The site on this RidA family protein poses a problem of mixed charge. Its mostly helical surface sets acids close to arginines and a lysine, with a few hydrophobic side chains among them, so a binder that pairs with one charge risks crowding another.

Target sequence: METQKKDTQAHGMPWEAQYGYAQGLKQDGTVWLSGQLGHDEHGTVVGDMETQMRQTYANIRKLLVGFDMTMGDVVDEVVFVLDIDTAFTARQKLGREVYPDPMQVPSTMIGVAGLGLPDALVEIKVVAKKPNGASS

Starting antibody Fv: VH: QVQLVQSGAEVKKPGASVKVSCKASGYISTEESTNWMRQAPGQGLEWMGWISEYFDTITYADKFQGRVTFTLDTSISTAYMELSRLRSDDTAVYYCARPSDDYDDAFEYWGQGTLVTVSS VL: DVVMTQSPLSLPVTLGQPASISCRSSQSLLTRDGKNYLHWYLQKPGQSPQLLIYLASNRASGVPDRFSGSGSGTDFTLKISRVEAEDVGVYYCMQDFQLPDTFGQGTKLEIK

Co-folded model of the target and the binder:
Amino acid sequence: METQKKDTQAHGMPWEAQYGYAQGLKQDGTVWLSGQLGHDEHGTVVGDMETQMRQTYANIRKLLVGFDMTMGDVVDEVVFVLDIDTAFTARQKLGREVYPDPMQVPSTMIGVAGLGLPDALVEIKVVAKKPNGASS
Amino acid sequence: QVQLVQSGAEVKKPGASVKVSCKASGYISTEESTNWMRQAPGQGLEWMGWISEYFDTITYADKFQGRVTFTLDTSISTAYMELSRLRSDDTAVYYCARPSDDYDDAFEYWGQGTLVTVSS
Amino acid sequence: DVVMTQSPLSLPVTLGQPASISCRSSQSLLTRDGKNYLHWYLQKPGQSPQLLIYLASNRASGVPDRFSGSGSGTDFTLKISRVEAEDVGVYYCMQDFQLPDTFGQGTKLEIK
């Protein structure tokens, strides 16, 4: 039996191959992203909650562009944070810029004990979807 | 140093449209937005909305929804504001402004302003 | 919309004397992490606005230390400890806590 090849995306960070996972996967018009962190192009996480969250959304957008999607195609987000008070404020500010209409995006924020990279304060997982029933 | 230079003054008749340009020069963060404000004669400042280059998103203040359009030409570092179906109460100085990384979203950089006069 | 109310709207002062401007918002501008999203601008005659104070109490670079901001929640104050001739203009408070961003009506500071 032939195994169906999946459409995936990556940032090209060393830990992707070392740990073994896809940053994003598209199937049947739906995109799932792994939880994204606020690393720069060198894989370094720096800055306060707002700085990291802004970079996290930029990393999300970069993966979505690879799937021919935009932030407007996000249909769900989960925001994992070390400190809810700073994260709530940052998300309130950034959501109005990041999403064309933040009221079209379900959002969950959860305080956690730790995240997968040193110095990480925030991790955001999204699901994106286009109407695939139209001619594409 | 960062500078925002706007297009010159315009005189328009009611029902016309106007397009104001805002050219950025010097070091600017590509992660910041361009905001538009206006100030009617003898009145205070009014926020019209913003456009984000980095996230490719636009927000219009409800008052201007349907009449205003923000666009960017990133090849020449220029933002545009177009206001249609002009009325006499649209007479104002129109400003572009941008925050910097240093002051949280407060507007550090302002254009010089563009007077738009709408008269019959 | 968040309504920003300034007082006084006209403020004649004698050179070298202190000045104080009040700004009140129709709802709290205090975020969950303790920041107040309230900013102060000065518009000198014939010029664009310039940033003086951000997040209620922080001076922008190059702003003289005779300017100070204070307050929290709904009530904010801009103070000038000794007014100089270059301080003439219209002062605006602005909030960016909630869309749409809104300004106070302005306070015109003049030298007597």

All structures and binding outcomes here were computed, and none was measured. Binder residues are marked HC (heavy chain) or LC (light chain), and unmarked residues belong to the target. Numbering is sequential along each chain and follows no antibody scheme. Each mutant was compared with the parent sequence, meaning the best design up to that point.

## Mutant 1

HC E31D/T57W came with LC R32Y. HC E31 had grazed R54, Q55 and E97. HC T57 had hydrogen-bonded to the E97 backbone and rested against E97 and P100, while LC R32 had paired with D85 and touched F88. With these changes, the binder was predicted to hold far more loosely. No reliable pose emerged to show which was responsible.

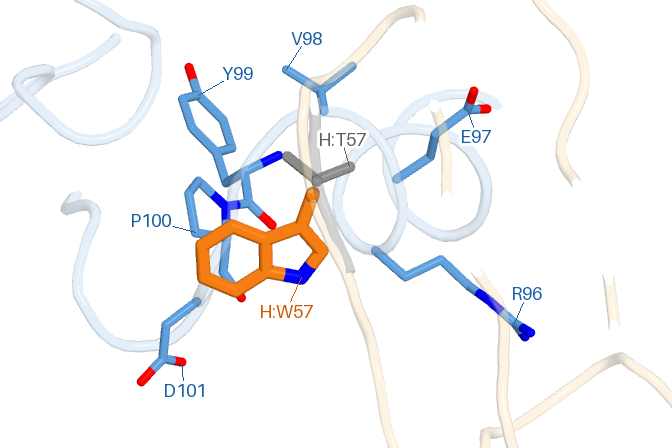
HC T57W is overlaid on the parent pose near E97 and P100, with the old side chain gray, the new one orange and target residues blue. Dashes in these pictures mark polar contacts in a single prediction; the description keeps to bonds found in a majority of the models.

## Mutant 2

HC Y54R/F55S came with LC T31E. HC Y54 had touched A58 and made a backbone hydrogen bond with R61, HC F55 had lain against Y57, E97 and V98, and LC T31 had met T89. Against the parent sequence, this mutant ranked far lower for predicted binding. It could not be placed with confidence; lost aromatic packing was one possible cause.

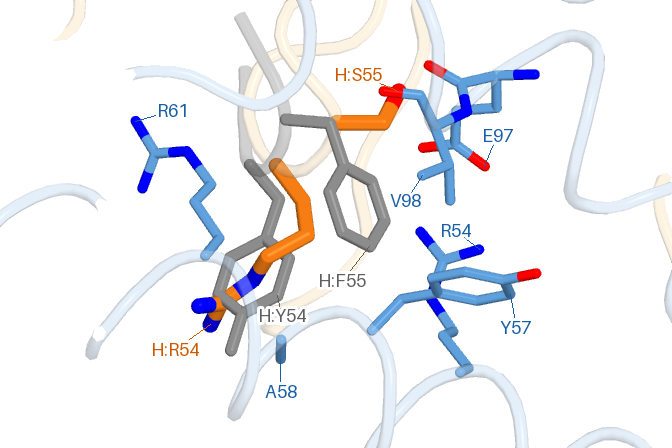
HC Y54R/F55S is overlaid on the parent pose near Y57, A58, R61 and V98.

## Mutant 3

HC T57L alone replaced the threonine that bonded to the E97 backbone and touched P100. Affinity was predicted to fall sharply, and no dependable pose remained. Leucine is larger and lacks a hydroxyl, so crowding, the missing hydrogen bond or both probably mattered.

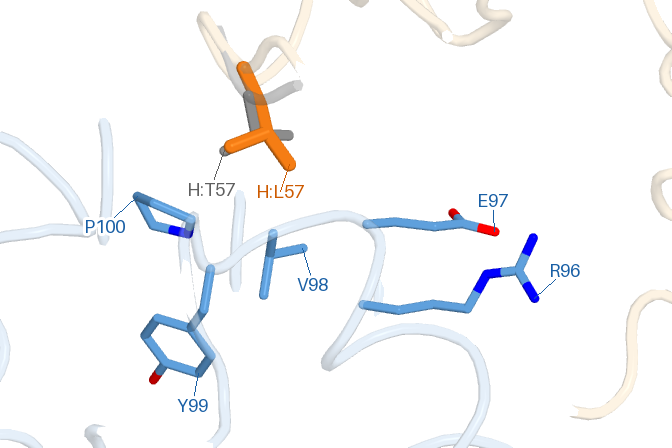
HC T57L is shown near E97, V98 and P100.

## Mutant 4

LC R32N shortened the residue that formed a salt bridge with D85 and touched F88. The computed binding call was about unchanged, and the parent sequence stayed. Asparagine kept both packing contacts without the bridge, suggesting that this charge pair contributed little.

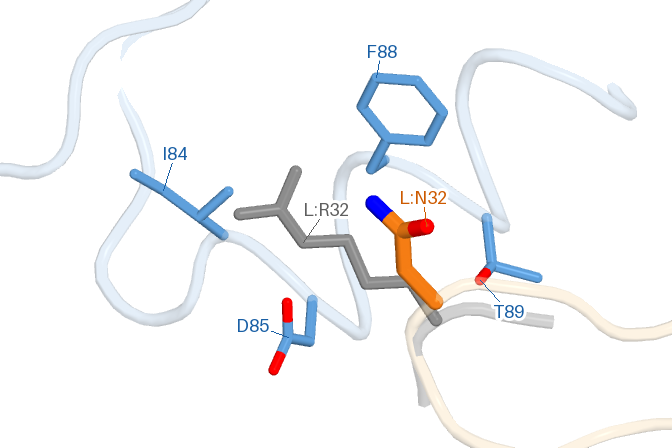
LC R32N is shown beside D85 and F88.

## Mutant 5

HC E31R/F55Y and LC R32I altered, respectively, a glancing contact near R54, the packing against Y57, E97 and V98, and the D85 salt bridge. The resulting binder was modelled as binding far more loosely, without a credible pose. Since the bridge had seemed dispensable, the added tyrosine hydroxyl was one suspect, though it was not tested alone.

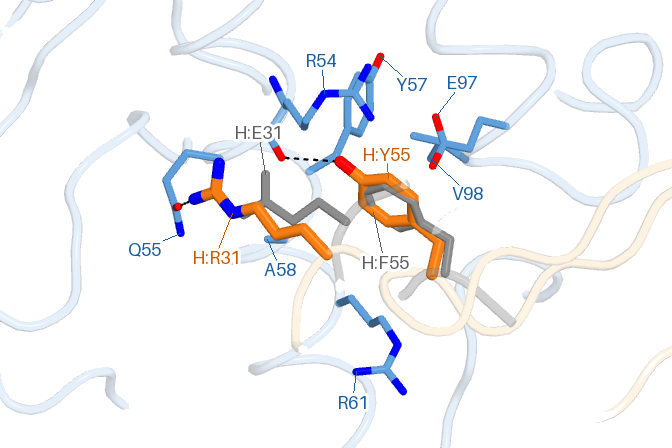
HC E31R/F55Y is shown with R54, Y57, E97 and V98.

## Mutant 6

HC E31K/Y54L replaced the glutamate grazing R54, Q55 and E97 and the tyrosine against A58. This mutant ranked higher for predicted binding and became the parent sequence. HC L54 packed against R54 and kept the backbone hydrogen bond with R61, while HC K31 only brushed E50 and R54. Leucine may have suited the hydrocarbon stem of R54, or removing an acid near E97 may have helped.

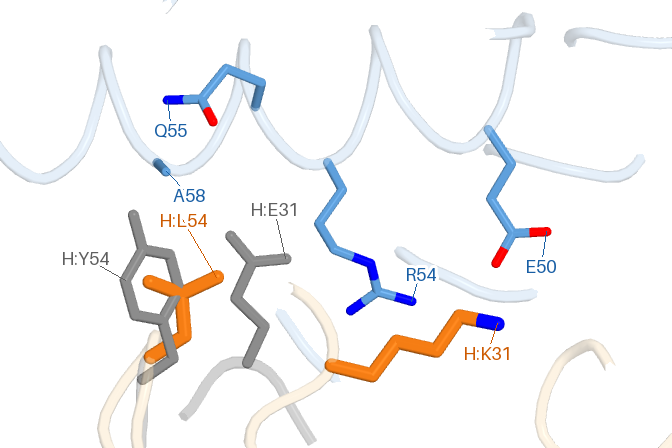
HC E31K/Y54L is shown with E50, R54 and A58.

## Mutant 7

HC K31D came with LC D33K/Y37D. HC K31 had brushed E50 and R54, LC D33 had touched D85 and T86 and hydrogen-bonded to T89, and LC Y37 had covered T89 and K93. Expected affinity dropped steeply. With no trustworthy pose, the effects of these charge changes could not be separated.

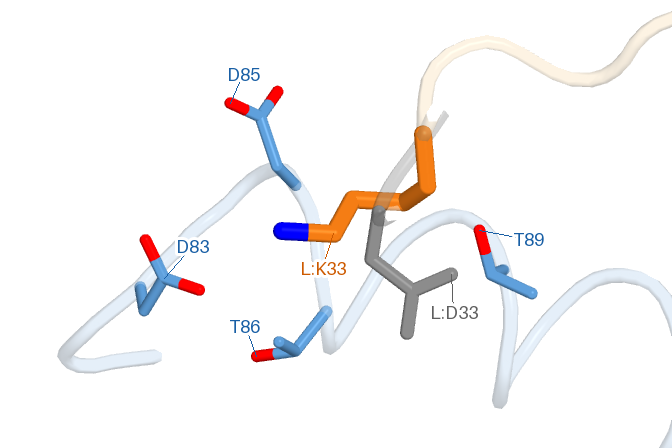
LC D33K is shown near D85, T86 and T89.

## Mutant 8

HC E32Y/S33P changed two residues without steady target contacts, and LC Y37N shrank the ring over T89 and K93. The computed binding call improved, and all three changes were carried forward. HC Y32 now lay against R54, HC P33 met E97, and HC K31 gained a backbone hydrogen bond with R54. LC N37 only grazed K93, and HC T57 stopped packing against E97. The new CDR-H1 contacts plausibly outweighed these losses, though no single change could be credited.

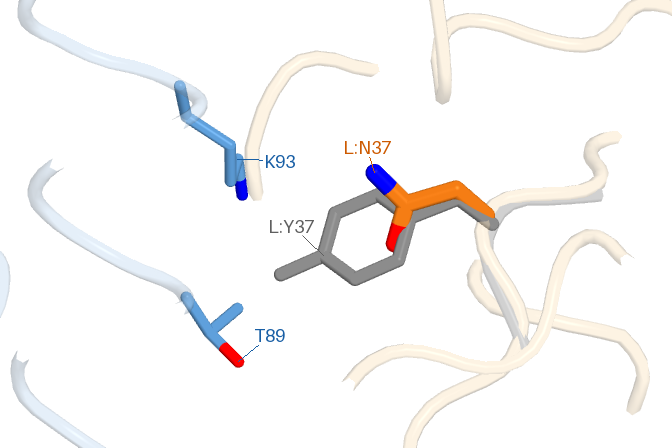
LC Y37N is shown beside T89 and K93.

## Mutant 9

LC L99R replaced the leucine resting on R96. With arginine there, the binder was predicted to hold more loosely. The packing persisted and LC N37 gained a hydrogen bond to K93, but the new positive charge sat close to R96 and probably repelled it.

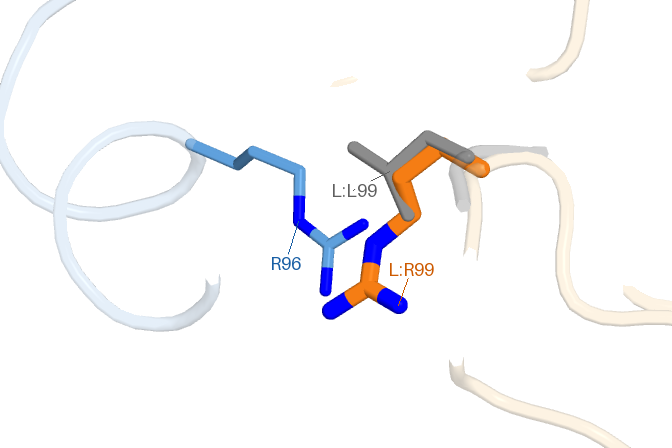
LC L99R is shown beside R96.

## Mutant 10

LC F97L changed a residue whose contact was a backbone hydrogen bond with R96. It ranked higher for modelled binding and became the parent sequence. LC L97 made backbone hydrogen bonds with both Q92 and R96, while K93 gained a hydrogen bond from LC N37 and a salt bridge from LC D96. LC D33 lost its hold on T89. The smaller side chain may have let CDR-L3 settle better against the helix.

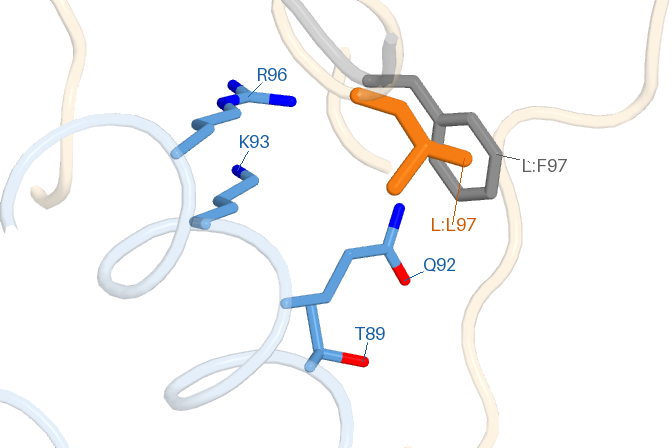
LC F97L is shown with Q92, K93 and R96.

## Mutant 11

LC Q98F replaced a glutamine that skimmed Q92 and R96. Predicted affinity stayed about level, and the change was not kept. Phenylalanine merely brushed R96, so the position probably lay too far out to add useful packing.

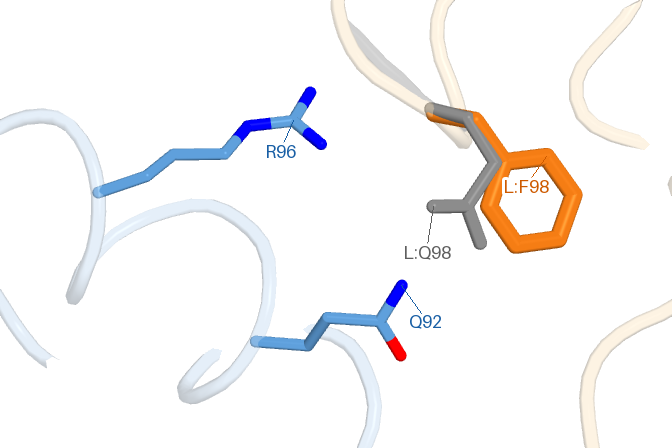
LC Q98F is shown near Q92 and R96.

## Mutant 12

HC S52G/D104Q came with LC D33E. HC S52 had hydrogen-bonded to E97, HC D104 had paired with K93 while lying near E50, and LC D33 had touched T86. The computed binding call was much weaker. LC E33 reached T89, but HC G52 lost E97, and K93 lost its bonds with HC D104, LC N37 and LC D96. These losses likely outweighed any relief of repulsion from E50.

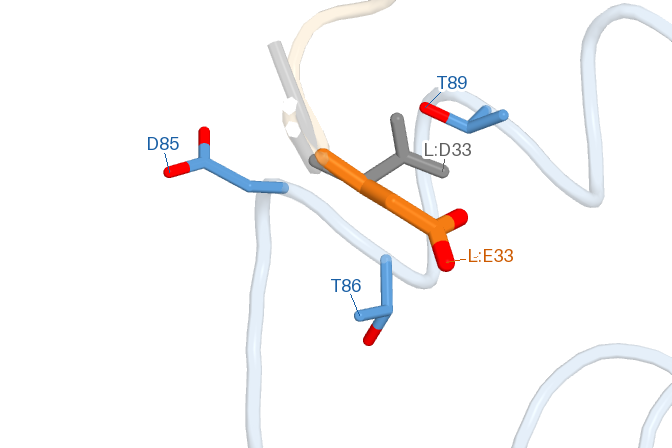
LC D33E is shown near D85, T86 and T89.

## Mutant 13

HC Y32A and LC R32V/L99E replaced the residues lying against R54, against D85 and F88, and against R96, respectively. The binder was then expected to hold far more loosely. LC E99 formed a salt bridge with R96, and LC V32 kept its packing without the D85 bridge. HC A32 hardly reached R54, and the HC K31 bond with R54 and LC D96 bridge to K93 disappeared. The new charge pair apparently could not compensate.

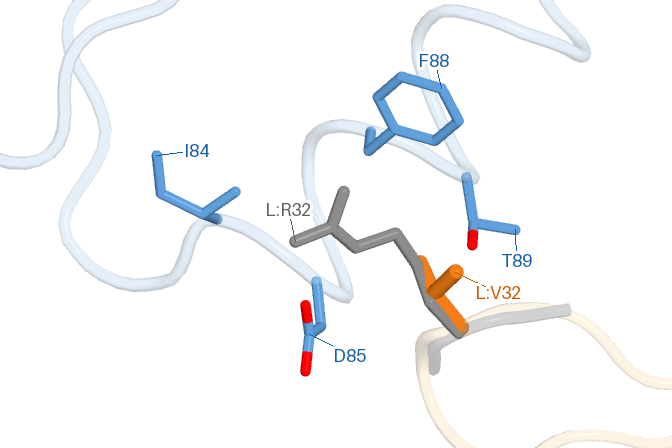
LC R32V is shown beside D85 and F88.

## Mutant 14

HC K31S/F55L/T57S changed the lysine bonded through backbone to R54, the ring against Y57, A58, E97 and V98, and the threonine at E97 and P100. This mutant ranked far below the parent sequence for predicted binding. The hydrogen bonds survived, HC L55 kept the same neighbours, and HC D56 gained a salt bridge with R61. However, HC S57 lost P100, HC W50 lost R96, and HC P33 and HC S52 stopped packing against E97, suggesting a looser fit overall.

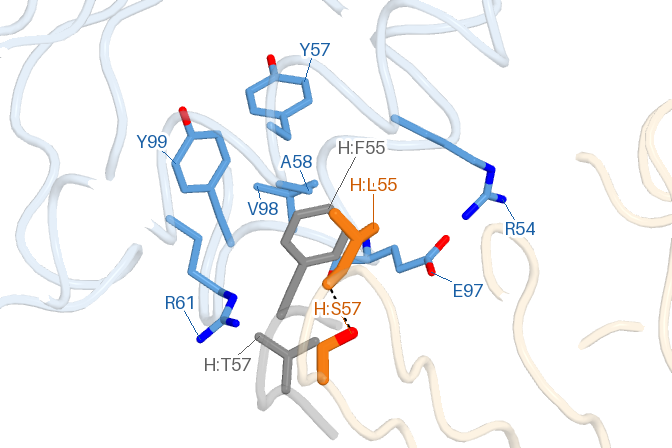
HC F55L/T57S is shown with Y57, A58, E97 and V98.

## Mutant 15

HC S52N/F107L came with LC Q98F. HC S52 had bonded to and packed against E97, HC F107 had no steady contact, and LC Q98 had skimmed Q92 and R96. Affinity was predicted to decrease. HC N52 kept the hydrogen bond but lost the packing, HC D105 came near the like-charged E97, and backbone bonds with R61 and Q92 were lost. Because LC Q98F alone had been neutral, the HC changes were the likelier cause.

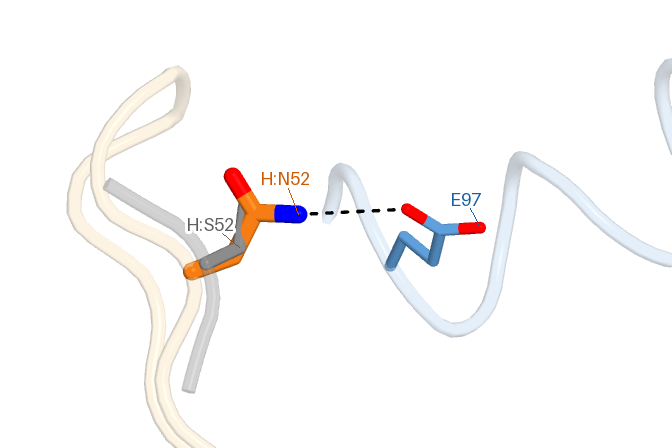
HC S52N is shown beside E97.

## Mutant 16

HC L54W/D56Q came with LC T31N. HC L54 had lain against R54 and A58, HC D56 had grazed R61, and LC T31 had touched T89. The computed binding call weakened greatly. Each new side chain added contact: HC W54 with Q55, HC Q56 with R61, and LC N31 through hydrogen bonds to T89 and Q92. Those gains did not explain the result, but the loss of LC N37 and LC D96 bonds to K93 may have contributed.

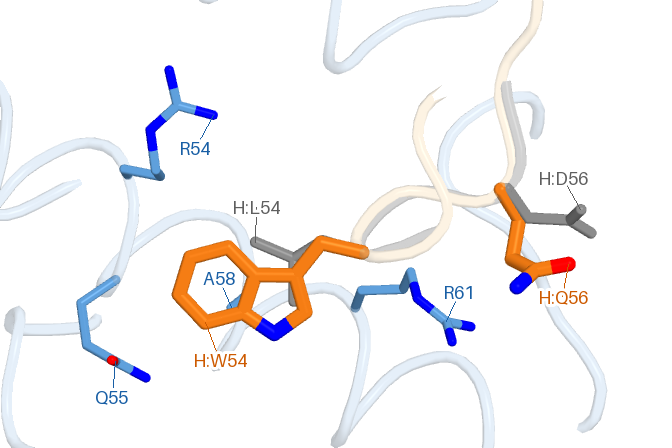
HC L54W/D56Q is shown with R54, Q55, A58 and R61.

## Mutant 17

HC L54F/F55L altered the packing across R54, Y57, A58, E97 and V98, and LC L99P replaced the leucine on R96. With these changes, the binder was predicted to hold far more loosely. Packing largely persisted, but backbone hydrogen bonds were lost between HC F54 and R61, LC D96 and R96, and LC L97 and Q92. Proline may have distorted CDR-L3, though its effect was not isolated.

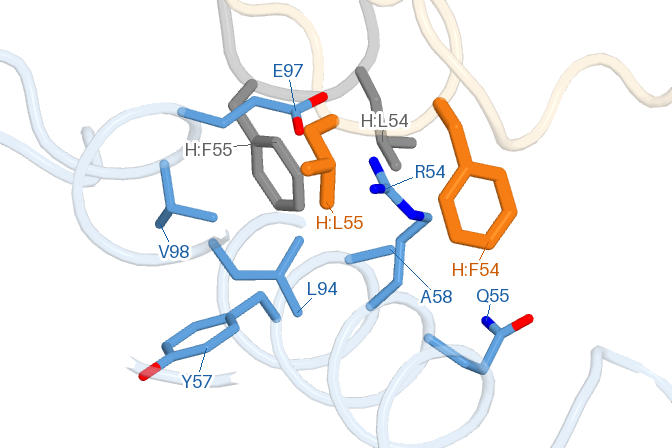
HC L54F/F55L is shown with R54, Y57, A58 and V98.

## What the predictions favored

Mutant 10 was the best design overall, ranking far above the start for predicted binding, with a confidently modelled interface. It carried HC E31K/E32Y/S33P/Y54L and LC Y37N/F97L.

Final sequence: VH: QVQLVQSGAEVKKPGASVKVSCKASGYISTKYPTNWMRQAPGQGLEWMGWISELFDTITYADKFQGRVTFTLDTSISTAYMELSRLRSDDTAVYYCARPSDDYDDAFEYWGQGTLVTVSS VL: DVVMTQSPLSLPVTLGQPASISCRSSQSLLTRDGKNNLHWYLQKPGQSPQLLIYLASNRASGVPDRFSGSGSGTDFTLKISRVEAEDVGVYYCMQDLQLPDTFGQGTKLEIK

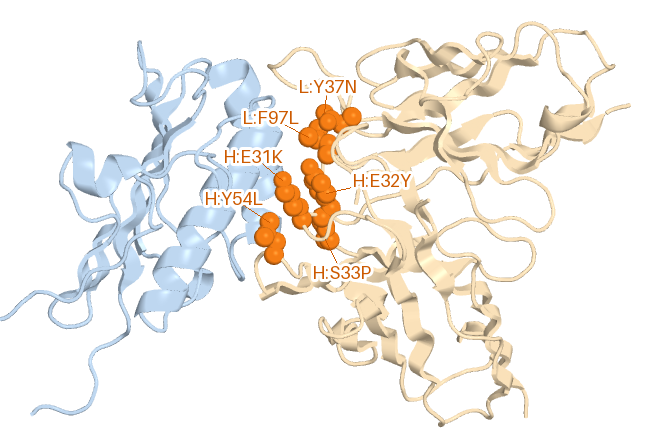
The final complex is shown with the target pale blue, the binder pale orange and side chains that differ from the start as orange spheres.

The predictions favored close packing around E97 from HC P33, HC W50 and HC F55, with small hydroxyl side chains at HC S52 and HC T57 supplying hydrogen bonds. R54 was covered by an aromatic at HC Y32 and a compact hydrophobe at HC L54. K93 was best served by the acids HC D104, HC D105 and LC D96, together with the amide of LC N37. Near Q92 and R96, the favored residues were the leucines LC L97 and LC L99.

The clearest things to avoid, each tested alone, were leucine in place of HC T57 and a positive charge in place of LC L99. Every replacement of HC F55 or HC S52 also lowered predicted binding, though always alongside other changes. LC R32N and LC Q98F were tolerated. Added salt bridges or contacts did not rescue mutants that disturbed the packing at E97 or the bonds around K93.